User: What chemical problem does this site on a DinB family protein from Ignavibacteria pose for a 63-residue minibinder?

Target, possibly a single domain: MKRNESLAEEYYSTIFGDPWYGSSVKNILEVVTKNNSKVKIAPNTHSIEEILLHMWSWTEEVNSRLCGGLPKEPVMDDWPKLSDFQKLSWAELKKQFFNESKSIINTIRNFPEERLDETVGIERNAPLGTGISFASMISGLIQHNVYHAAQISLLNKCI

Starting binder: MKKELSILDNVLARREFREKFPSVSYPEAFFASYDDKTKSSLYLVKGFDKKGNLVESDYFRFS

This is the structural model for those sequences.
């Protein structure tokens, strides 16, 4: 199996599949109610909906980089403003994240294997370390999704 | 009411463009117009190859 296809399979498993280490992001999000998604457990914490917006924001930015866009601050911001997304219900927000996830998985499946070790674009104000490869960026995004999904799961149990 | 700029619609338009033209390297979305009768915004999306050449464009409407 080509390296890009292996990464796409790992990404798919994390979001939609049945990973050996626990629940997929999809299954974690399916048990979060609209009301629970808005709760902040402390003044300087993020709600589940803010975390999901953050995950979507970076998924969109990384997808753009894989398609040839220059690395930059995400269009949606690092931590999206709720006012920019207020017309989306909780169900619609989840759907948008899953659609972006399907989009980037397809991008990875079509990504030339020989480019995976190339350095991502022109380095400018990148939040994820300097001079990383496309392969490292994809792996880091998978880890970022697992990291935040674990936060969401714990928060949902604490609310 | 006029909608001249929406971060959400920008993101959705670029995603929809990538799905329609999967061989294009990257899209950039621009607000084109707002139709008050339908309460919808029109976006022009331009698709560029890896050398920065414009190779595709299309319009997408959101409400």
């Amino acid at each position: 199996m080509k390296r890009n296809e292996s990464l796409a399979e790992e990404y798919y498993s994390t979001i939609f599949g049945d990973p050996w280490y626990g629940s997929s992001v999809k299954n974690i999000l399916e048990v979060v109610t609209k009301n629970n998604s808005k709760v902040k457990i402390a003044p300087n914490t993020h709600s589940i909906e803010e975390i999901l917006l953050h995950m979507w924001s970076w998924t969109e930015e990384v997808n753009s980089r894989l398609c040839g866009g220059l690395p930059k601050e995400p269009v949606m911001d690092d931590w999206p403003k709720l006012s920019d997304f207020q017309k989306l219900s909780w169900a619609e927000l989840k759907k948008q994240f899953f659609n972006e996830s399907k989009s980037i998985i397809n991008t990875i499946r079509n990504f030339p294997e020989e480019r995976l070790d190339e350095t991502v674009g022109i380095e400018r104000n990148a939040p994820l370390g300097t001079g990383i490869s496309f392969a490292s960026m994809i792996s880091g995004l998978i880890q970022h999704n697992v990291y935040h999904a674990a936060q969401i799961s714990l928060l949902n149990k604490c609310i | 009411m006029k909608k001249e700029l929406s971060i959400l619609d920008n993101v959705l338009a670029r995603r929809e463009f990538r799905e329609k033209f999967p061989s294009v390297s990257y899209p950039e979305a621009f607000f084109a117009s707002y139709d008050d009768k339908t309460k919808s915004s029109l976006y022009l999306v331009k698709g560029f190859d890896k050398k920065g050449n414009l190779v595709e464009s299309d319009y997408f409407r959101f409400s």

Model: The site mixes greasy side chains, charges and exposed loop backbone, so a binder must cover the hydrophobic parts without burying polar groups unpaired. Initially, the binder's first helix sets Ile7, Leu8 and Val11 against a patch including target Trp56, Met76 and Phe85, while its arginines pair with target Glu60 and Glu100. Binder Tyr26, on the first strand, lies over target Gly68 and Gly69. All structures and binding outcomes here are predictions from modelled interfaces, not measurements.

User: What happens with p.Ile7Val and p.Lys50Arg in the binder?

Model: This candidate is expected to be a stronger binder and becomes the running best. Val7 keeps isoleucine's contacts with target Val75, Met76 and Phe85 and adds Asp84. In a binder loop, Arg50 remains near the like-charged target Arg115 but gains a salt bridge to Glu123, perhaps through its longer reach. Binder Tyr26 also gains a hydrogen bond to target Arg124.

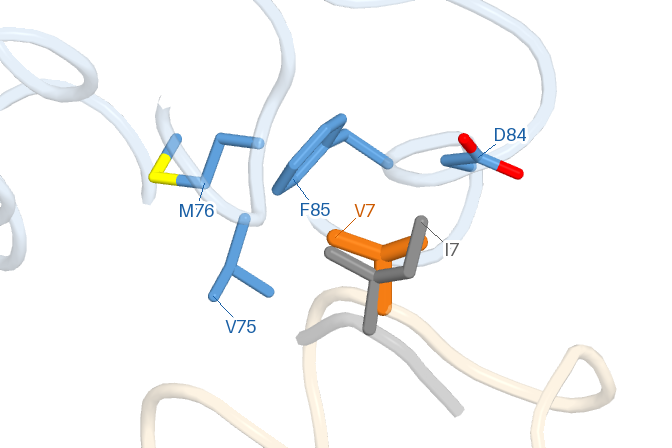
Binder p.Ile7Val, old side chain gray and new orange, with target Val75, Met76, Asp84 and Phe85 in blue. These views use one predicted model apiece and draw its polar contacts as dashes; only those that persist from model to model count as bonds in the text.

User: And p.Arg15Met, p.Ser25Asp and p.Ser63Phe?

Model: The modelled interface deteriorates sharply, leaving no reliable placement. Previously, helical Arg15 bonded to target Gln96 and Glu100, strand residue Ser25 grazed target Cys67, and terminal Ser63 made a backbone hydrogen bond with target Lys87. Methionine cannot reproduce arginine's polar bonds, but any of these replacements could be responsible.

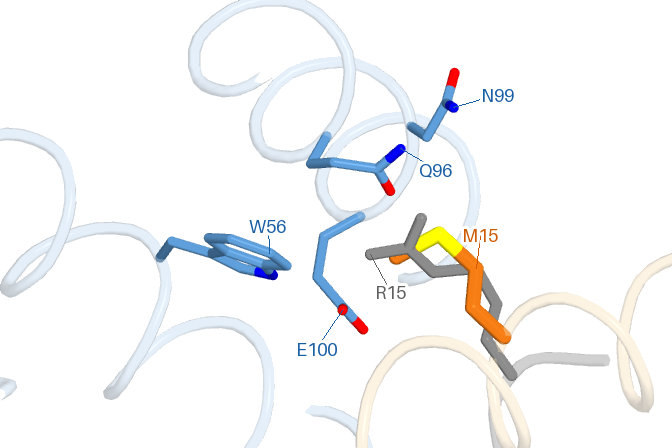
Binder p.Arg15Met beside target Trp56, Gln96 and Glu100.

User: How about p.Val7Asn with p.Arg18Tyr?

Model: The pair is predicted to impair binding severely, and the binder's position becomes uncertain. Asparagine would bring a polar amide against target Met76 and Phe85, while tyrosine cannot keep helical Arg18's salt bridge to target Glu100.

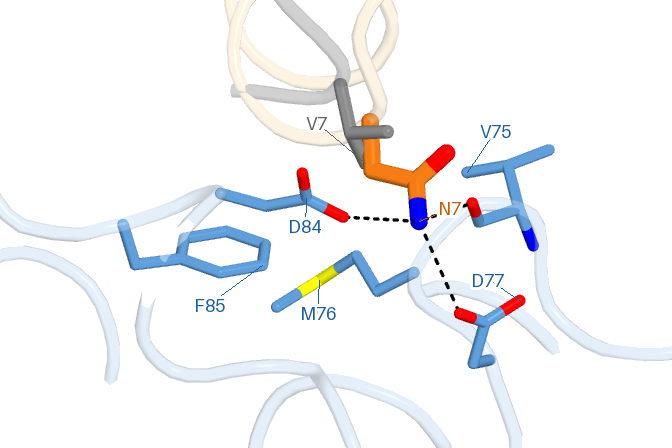
Binder p.Val7Asn beside target Val75, Met76 and Phe85.

User: What do p.Leu5Tyr, p.Leu12Phe and p.Arg15Lys do?

Model: The modelled interaction gets much stronger, making this the running best. Loop residue Tyr5 brushes target Val75, where leucine had no lasting contact. Helical Leu12 only skimmed target Gln96, whereas Phe12 rests against it and Leu88, plausibly filling space better. Lys15 keeps the target Glu100 salt bridge but drops the Gln96 hydrogen bonds. Elsewhere, binder Ser25 bonds to the target Cys67 backbone, Arg50 also meets Cys67, and binder Asp9 loses its salt bridge to target Lys87. The credit cannot be divided.

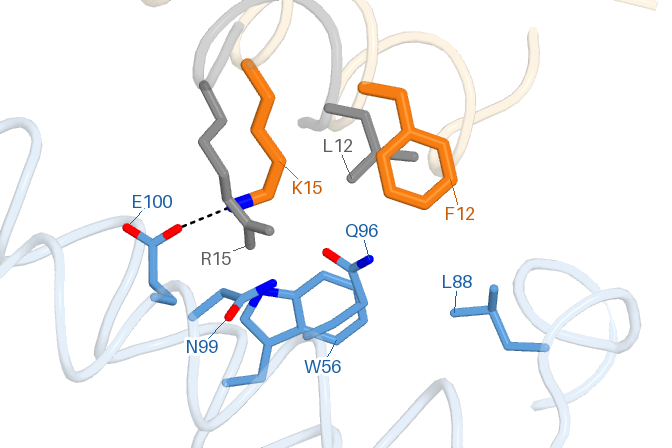
Binder p.Arg15Lys and p.Leu12Phe beside target Leu88, Gln96 and Glu100.

User: What comes of p.Tyr26Gly and p.Arg50Asn?

Model: They are computed to be highly unfavorable. Gly26 makes a backbone hydrogen bond with target Cys67 but has no ring to cover Cys67 through Gly69, nor a hydroxyl for Arg124. Asn50 loses arginine's contacts, including those with the target Leu66 backbone and Glu123. The binder's Lys15 salt bridge and Ser25 hydrogen bond also disappear, suggesting wider loosening.

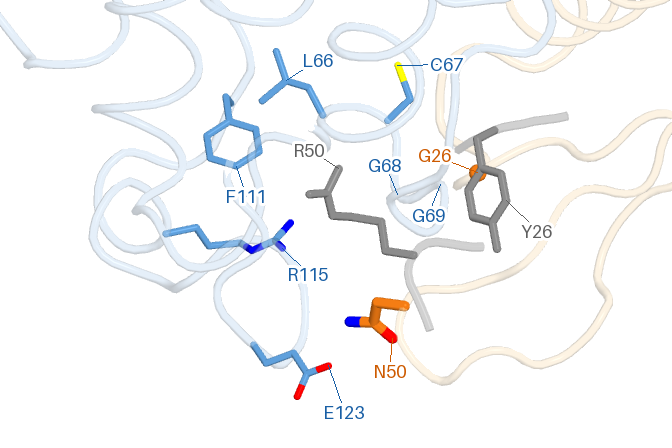
Binder p.Tyr26Gly and p.Arg50Asn beside target Leu66, Cys67, Gly68, Gly69 and Glu123.

User: And p.Lys15Gln with p.Arg18Lys?

Model: The modelled interface improves, and this candidate becomes the running best. Gln15 exchanges the salt bridge to target Glu100 for a hydrogen bond to Gln96. Arg18 had by now only grazed target Cys67, and Lys18 just grazes Glu100. Binder Phe12 also eases away from target Gln96. Pairing amides may suit this spot, but the contacts do not clearly explain the gain.

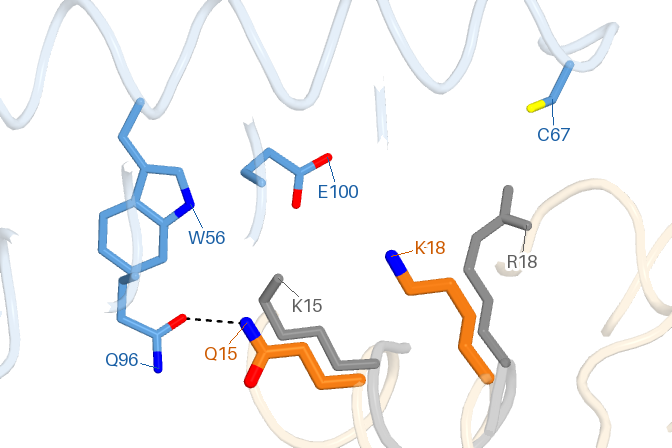
Binder p.Lys15Gln and p.Arg18Lys beside target Cys67, Gln96 and Glu100.

User: Where do p.Tyr26Asn and p.Arg50His lead?

Model: The result is expected to be a much weaker binder. Asn26 bonds to target Ser64 and still meets Cys67, but gives up Gly68, Gly69 and Arg124. His50 loses the bond to the target Leu66 backbone, and binder Ser25 loses its bond to target Cys67. Shorter side chains seem unable to span this surface.

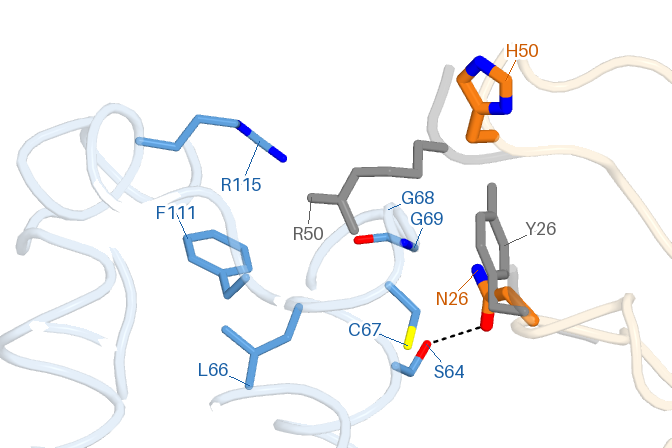
Binder p.Tyr26Asn and p.Arg50His beside target Ser64, Leu66, Cys67, Gly68 and Gly69.

User: What about p.Asn10Glu and p.Arg14Lys, in the first helix?

Model: The modelled interaction gets weaker, although the partners stay the same: target Val75 for position 10 and Glu60 for position 14. Binder Phe12 even sits closer against target Leu88. A charge beside valine may be costly, or lysine may pair less well than arginine's broad guanidinium group.

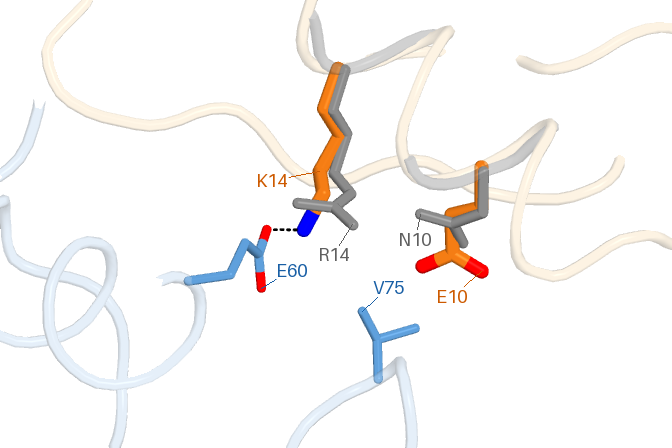
Binder p.Arg14Lys and p.Asn10Glu beside target Glu60 and Val75.

User: How do p.Asn10Leu and p.Phe12Trp fare?

Model: They are predicted to impair binding greatly. Leu10 keeps the contact with target Val75, and Trp12 presses against target Leu88 and Gln96, which phenylalanine now only skims. Binder Arg14, however, ends up near the like-charged target Lys72. Extra bulk may shift the helix, though that remains a guess.

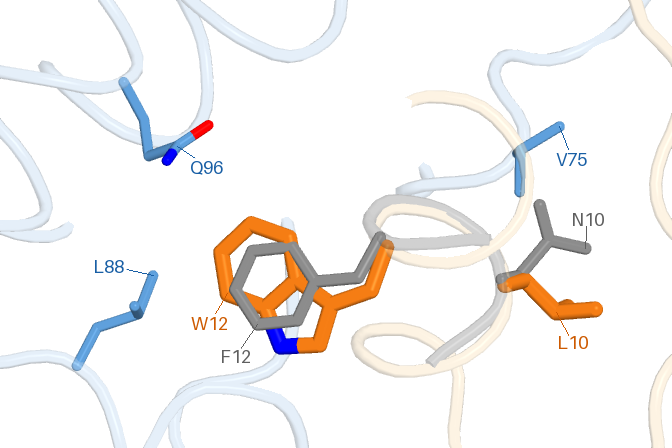
Binder p.Phe12Trp and p.Asn10Leu beside target Val75, Leu88 and Gln96.

User: Suppose we combine p.Leu8Phe, p.Arg14Leu and p.Tyr26Glu?

Model: The modelled interface deteriorates drastically, with no trustworthy arrangement. Phenylalanine might crowd Leu8's place against target Phe85, Lys87 and Leu88. Leu14 cannot form the salt bridge to target Glu60, and Glu26 substitutes a charge for the ring over the target's glycines.

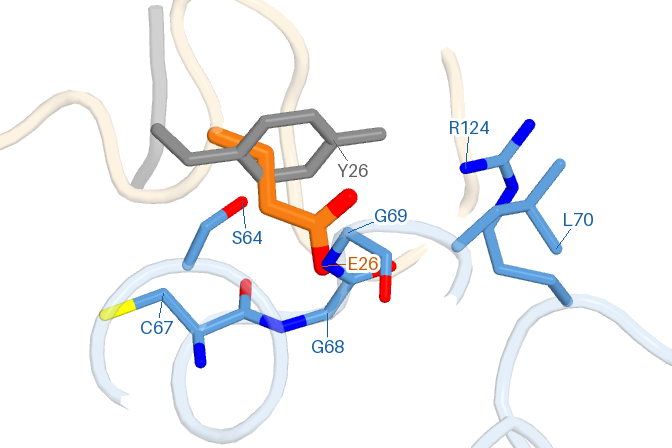
Binder p.Tyr26Glu laid onto the running best's pose, beside target Cys67, Gly68, Gly69 and Arg124.

User: And p.Gln15Asn with p.Arg50His?

Model: This pairing is computed to be unfavorable. Asn15, a methylene shorter, approaches target Gln96 without keeping the hydrogen bond. His50 brushes target Cys67 and Gly68 but loses the Leu66 backbone bond. Both changes suggest insufficient reach.

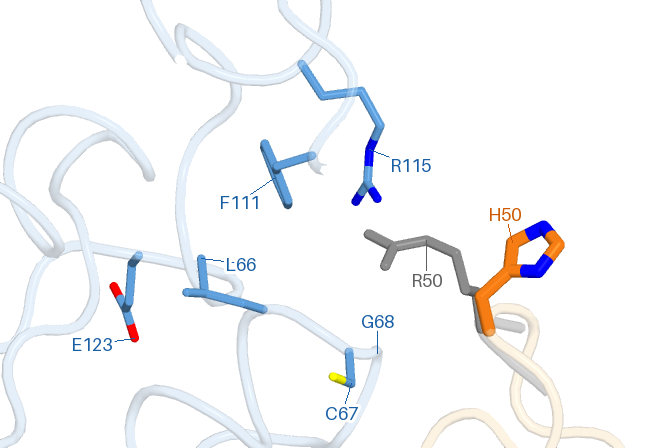
Binder p.Arg50His beside target Leu66, Cys67 and Gly68.

User: What follows from p.Leu8Glu, p.Lys51Arg and p.Gly52Ala?

Model: A far weaker binder is expected, and it cannot be placed dependably. Glu8 would put a charge where leucine meets target Phe85 and Leu88, a likely cost despite nearby Lys87. Binder loop residues Lys51 and Gly52 only skimmed target Arg124, though replacing glycine could strain that loop.

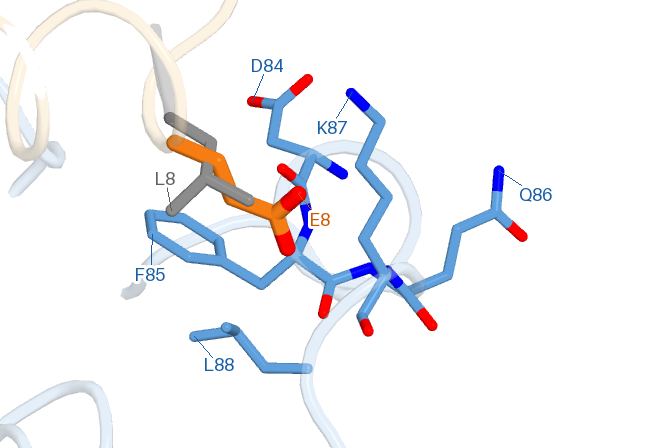
Binder p.Leu8Glu laid onto the running best's pose, beside target Phe85, Lys87 and Leu88.

User: How does p.Phe12Leu do alongside p.Arg50Lys?

Model: The modelled interaction gets much weaker. Leu12 retains a light touch on target Gln96 but leaves Leu88. Lys50 grazes target Cys67 and Gly68 without bonding to the Leu66 backbone, so positive charge alone does not appear to preserve that contact.

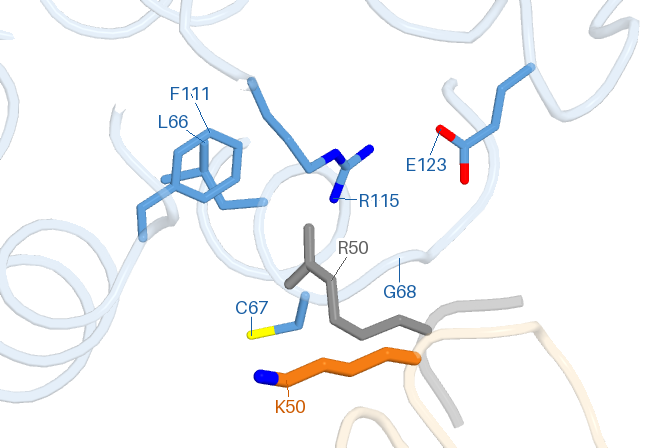
Binder p.Arg50Lys beside target Leu66, Cys67 and Gly68.

User: What about p.Arg14Val and p.Lys18Phe?

Model: Together they are computed to be strongly unfavorable, and no convincing bound position emerges. Arg14 paired with target Glu60, and Lys18 lay near Glu100. Hydrophobic replacements presumably leave this acidic surface poorly matched.

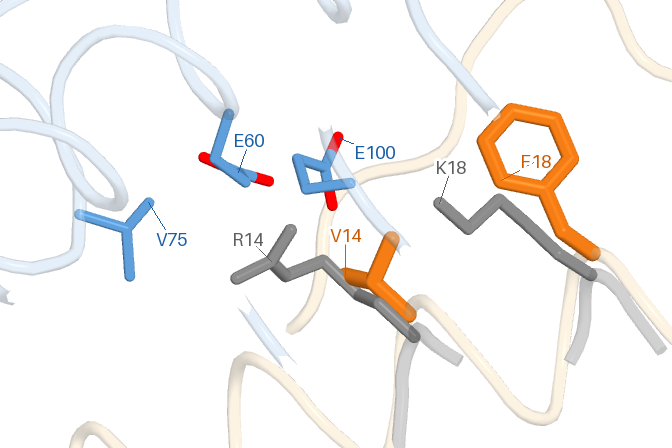
Binder p.Arg14Val and p.Lys18Phe beside target Glu60, Val75 and Glu100.

User: And p.Phe12Leu with p.Gln15Arg?

Model: The modelled interface deteriorates markedly. Arg15 keeps a hydrogen bond to target Gln96 and regains the Glu100 salt bridge, while binder Val7 and Val11 add contacts with target Val75 and Glu60, respectively. However, Leu12 leaves target Leu88, and binder Ser25 loses its backbone partner. Leucine at 12 has now accompanied large predicted losses twice, hinting that the ring matters without isolating it.

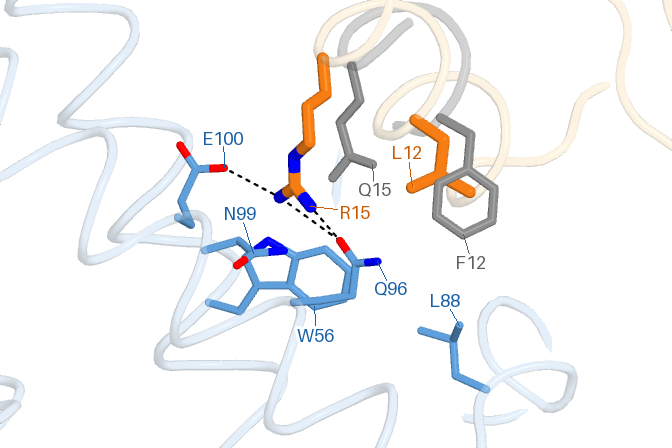
Binder p.Gln15Arg and p.Phe12Leu beside target Leu88, Gln96 and Glu100.

User: What happens with p.Leu8Trp and p.Ser63Glu?

Model: They are predicted to impair binding heavily, leaving the complex's geometry uncertain. Ser63 only brushed target Lys87, whereas Leu8 nestled against Phe85, Lys87 and Leu88. Tryptophan's bulk therefore seems the likelier cause.

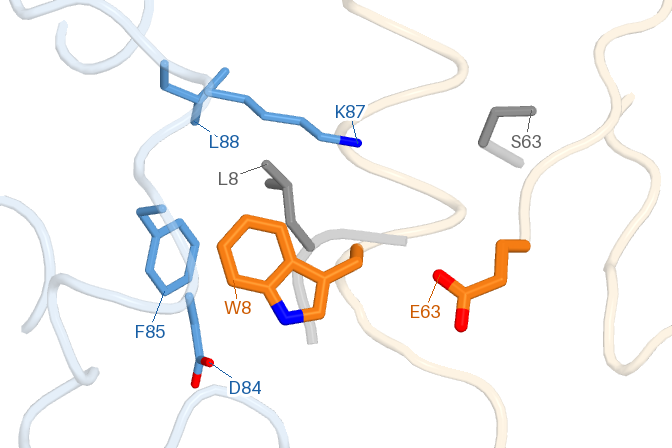
Binder p.Leu8Trp and p.Ser63Glu beside target Phe85, Lys87 and Leu88.

User: How about p.Gln15Asp, p.Tyr26Asn and p.Arg50His?

Model: This candidate is expected to be a much weaker binder. Asp15 loses the bond to target Gln96, perhaps being too short or repelled by Glu100. Asn26 trades tyrosine's broad coverage for a hydrogen bond to target Ser64, and His50 again holds no persistent contact.

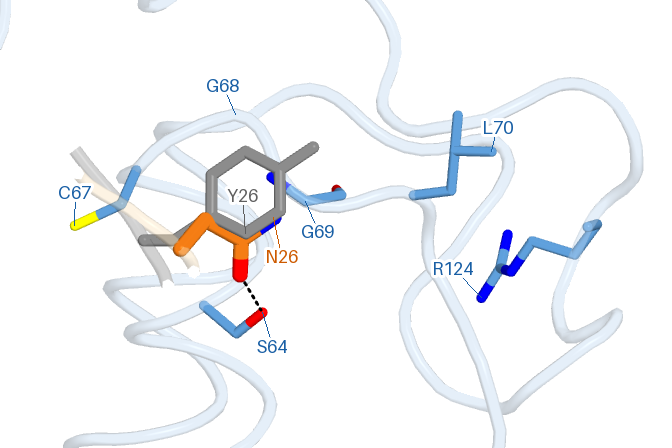
Binder p.Tyr26Asn beside target Ser64, Cys67, Gly68, Gly69 and Arg124.

User: And p.Asn10Thr with p.Ser25Thr?

Model: The modelled interaction gets far weaker. Thr10 draws back from target Val75. Thr25 leans against target Cys67 but loses serine's hydrogen bond to its backbone, possibly because the added methyl group turns the hydroxyl away.

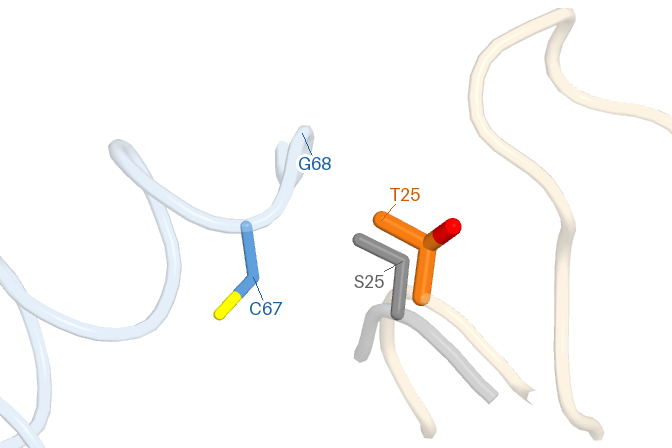
Binder p.Ser25Thr beside target Cys67 and Gly68.

User: Which design is best overall?

Model: It is the candidate that introduced p.Lys15Gln and p.Arg18Lys, which also carries p.Leu5Tyr, p.Ile7Val, p.Leu12Phe and p.Lys50Arg. It is expected to be a much stronger binder than the start, and its interface is predicted with confidence.

Final binder: MKKEYSVLDNVFARQEFKEKFPSVSYPEAFFASYDDKTKSSLYLVKGFDRKGNLVESDYFRFS

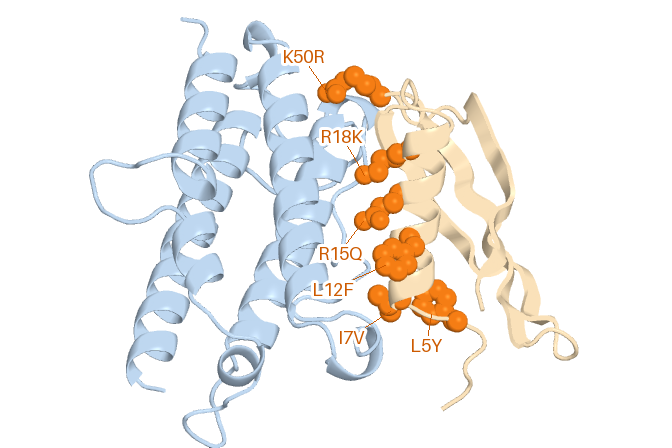
The final complex, target pale blue and binder pale orange, with side chains that differ from the start as orange spheres.

User: So what does this target want from a binder?

Model: The predictions favor modest hydrophobic side chains along the binder's helix: Val7 against target Met76 and Phe85, Leu8 against Phe85 and Leu88, and Val11 against Trp56 and Met76. They also favor binder Asn10 beside target Val75 and Phe12 near target Leu88. Polar groups seem to need the right reach, with binder Arg14 meeting target Glu60 and binder Gln15 meeting target Gln96.

Around the target's Leu66 to Gly69 stretch, the favored binder residues are Ser25 and Arg50 for backbone hydrogen bonds, and Tyr26 to cover the glycines and bond to target Arg124.

The predictions disfavor a polar residue at binder position 7, charge or large rings at 8, hydrophobic residues at 14, shorter side chains at 26 and 50, and threonine at 25. Extra contacts alone do not ensure a better prediction. Because replacements always came in groups, each preference remains an inference.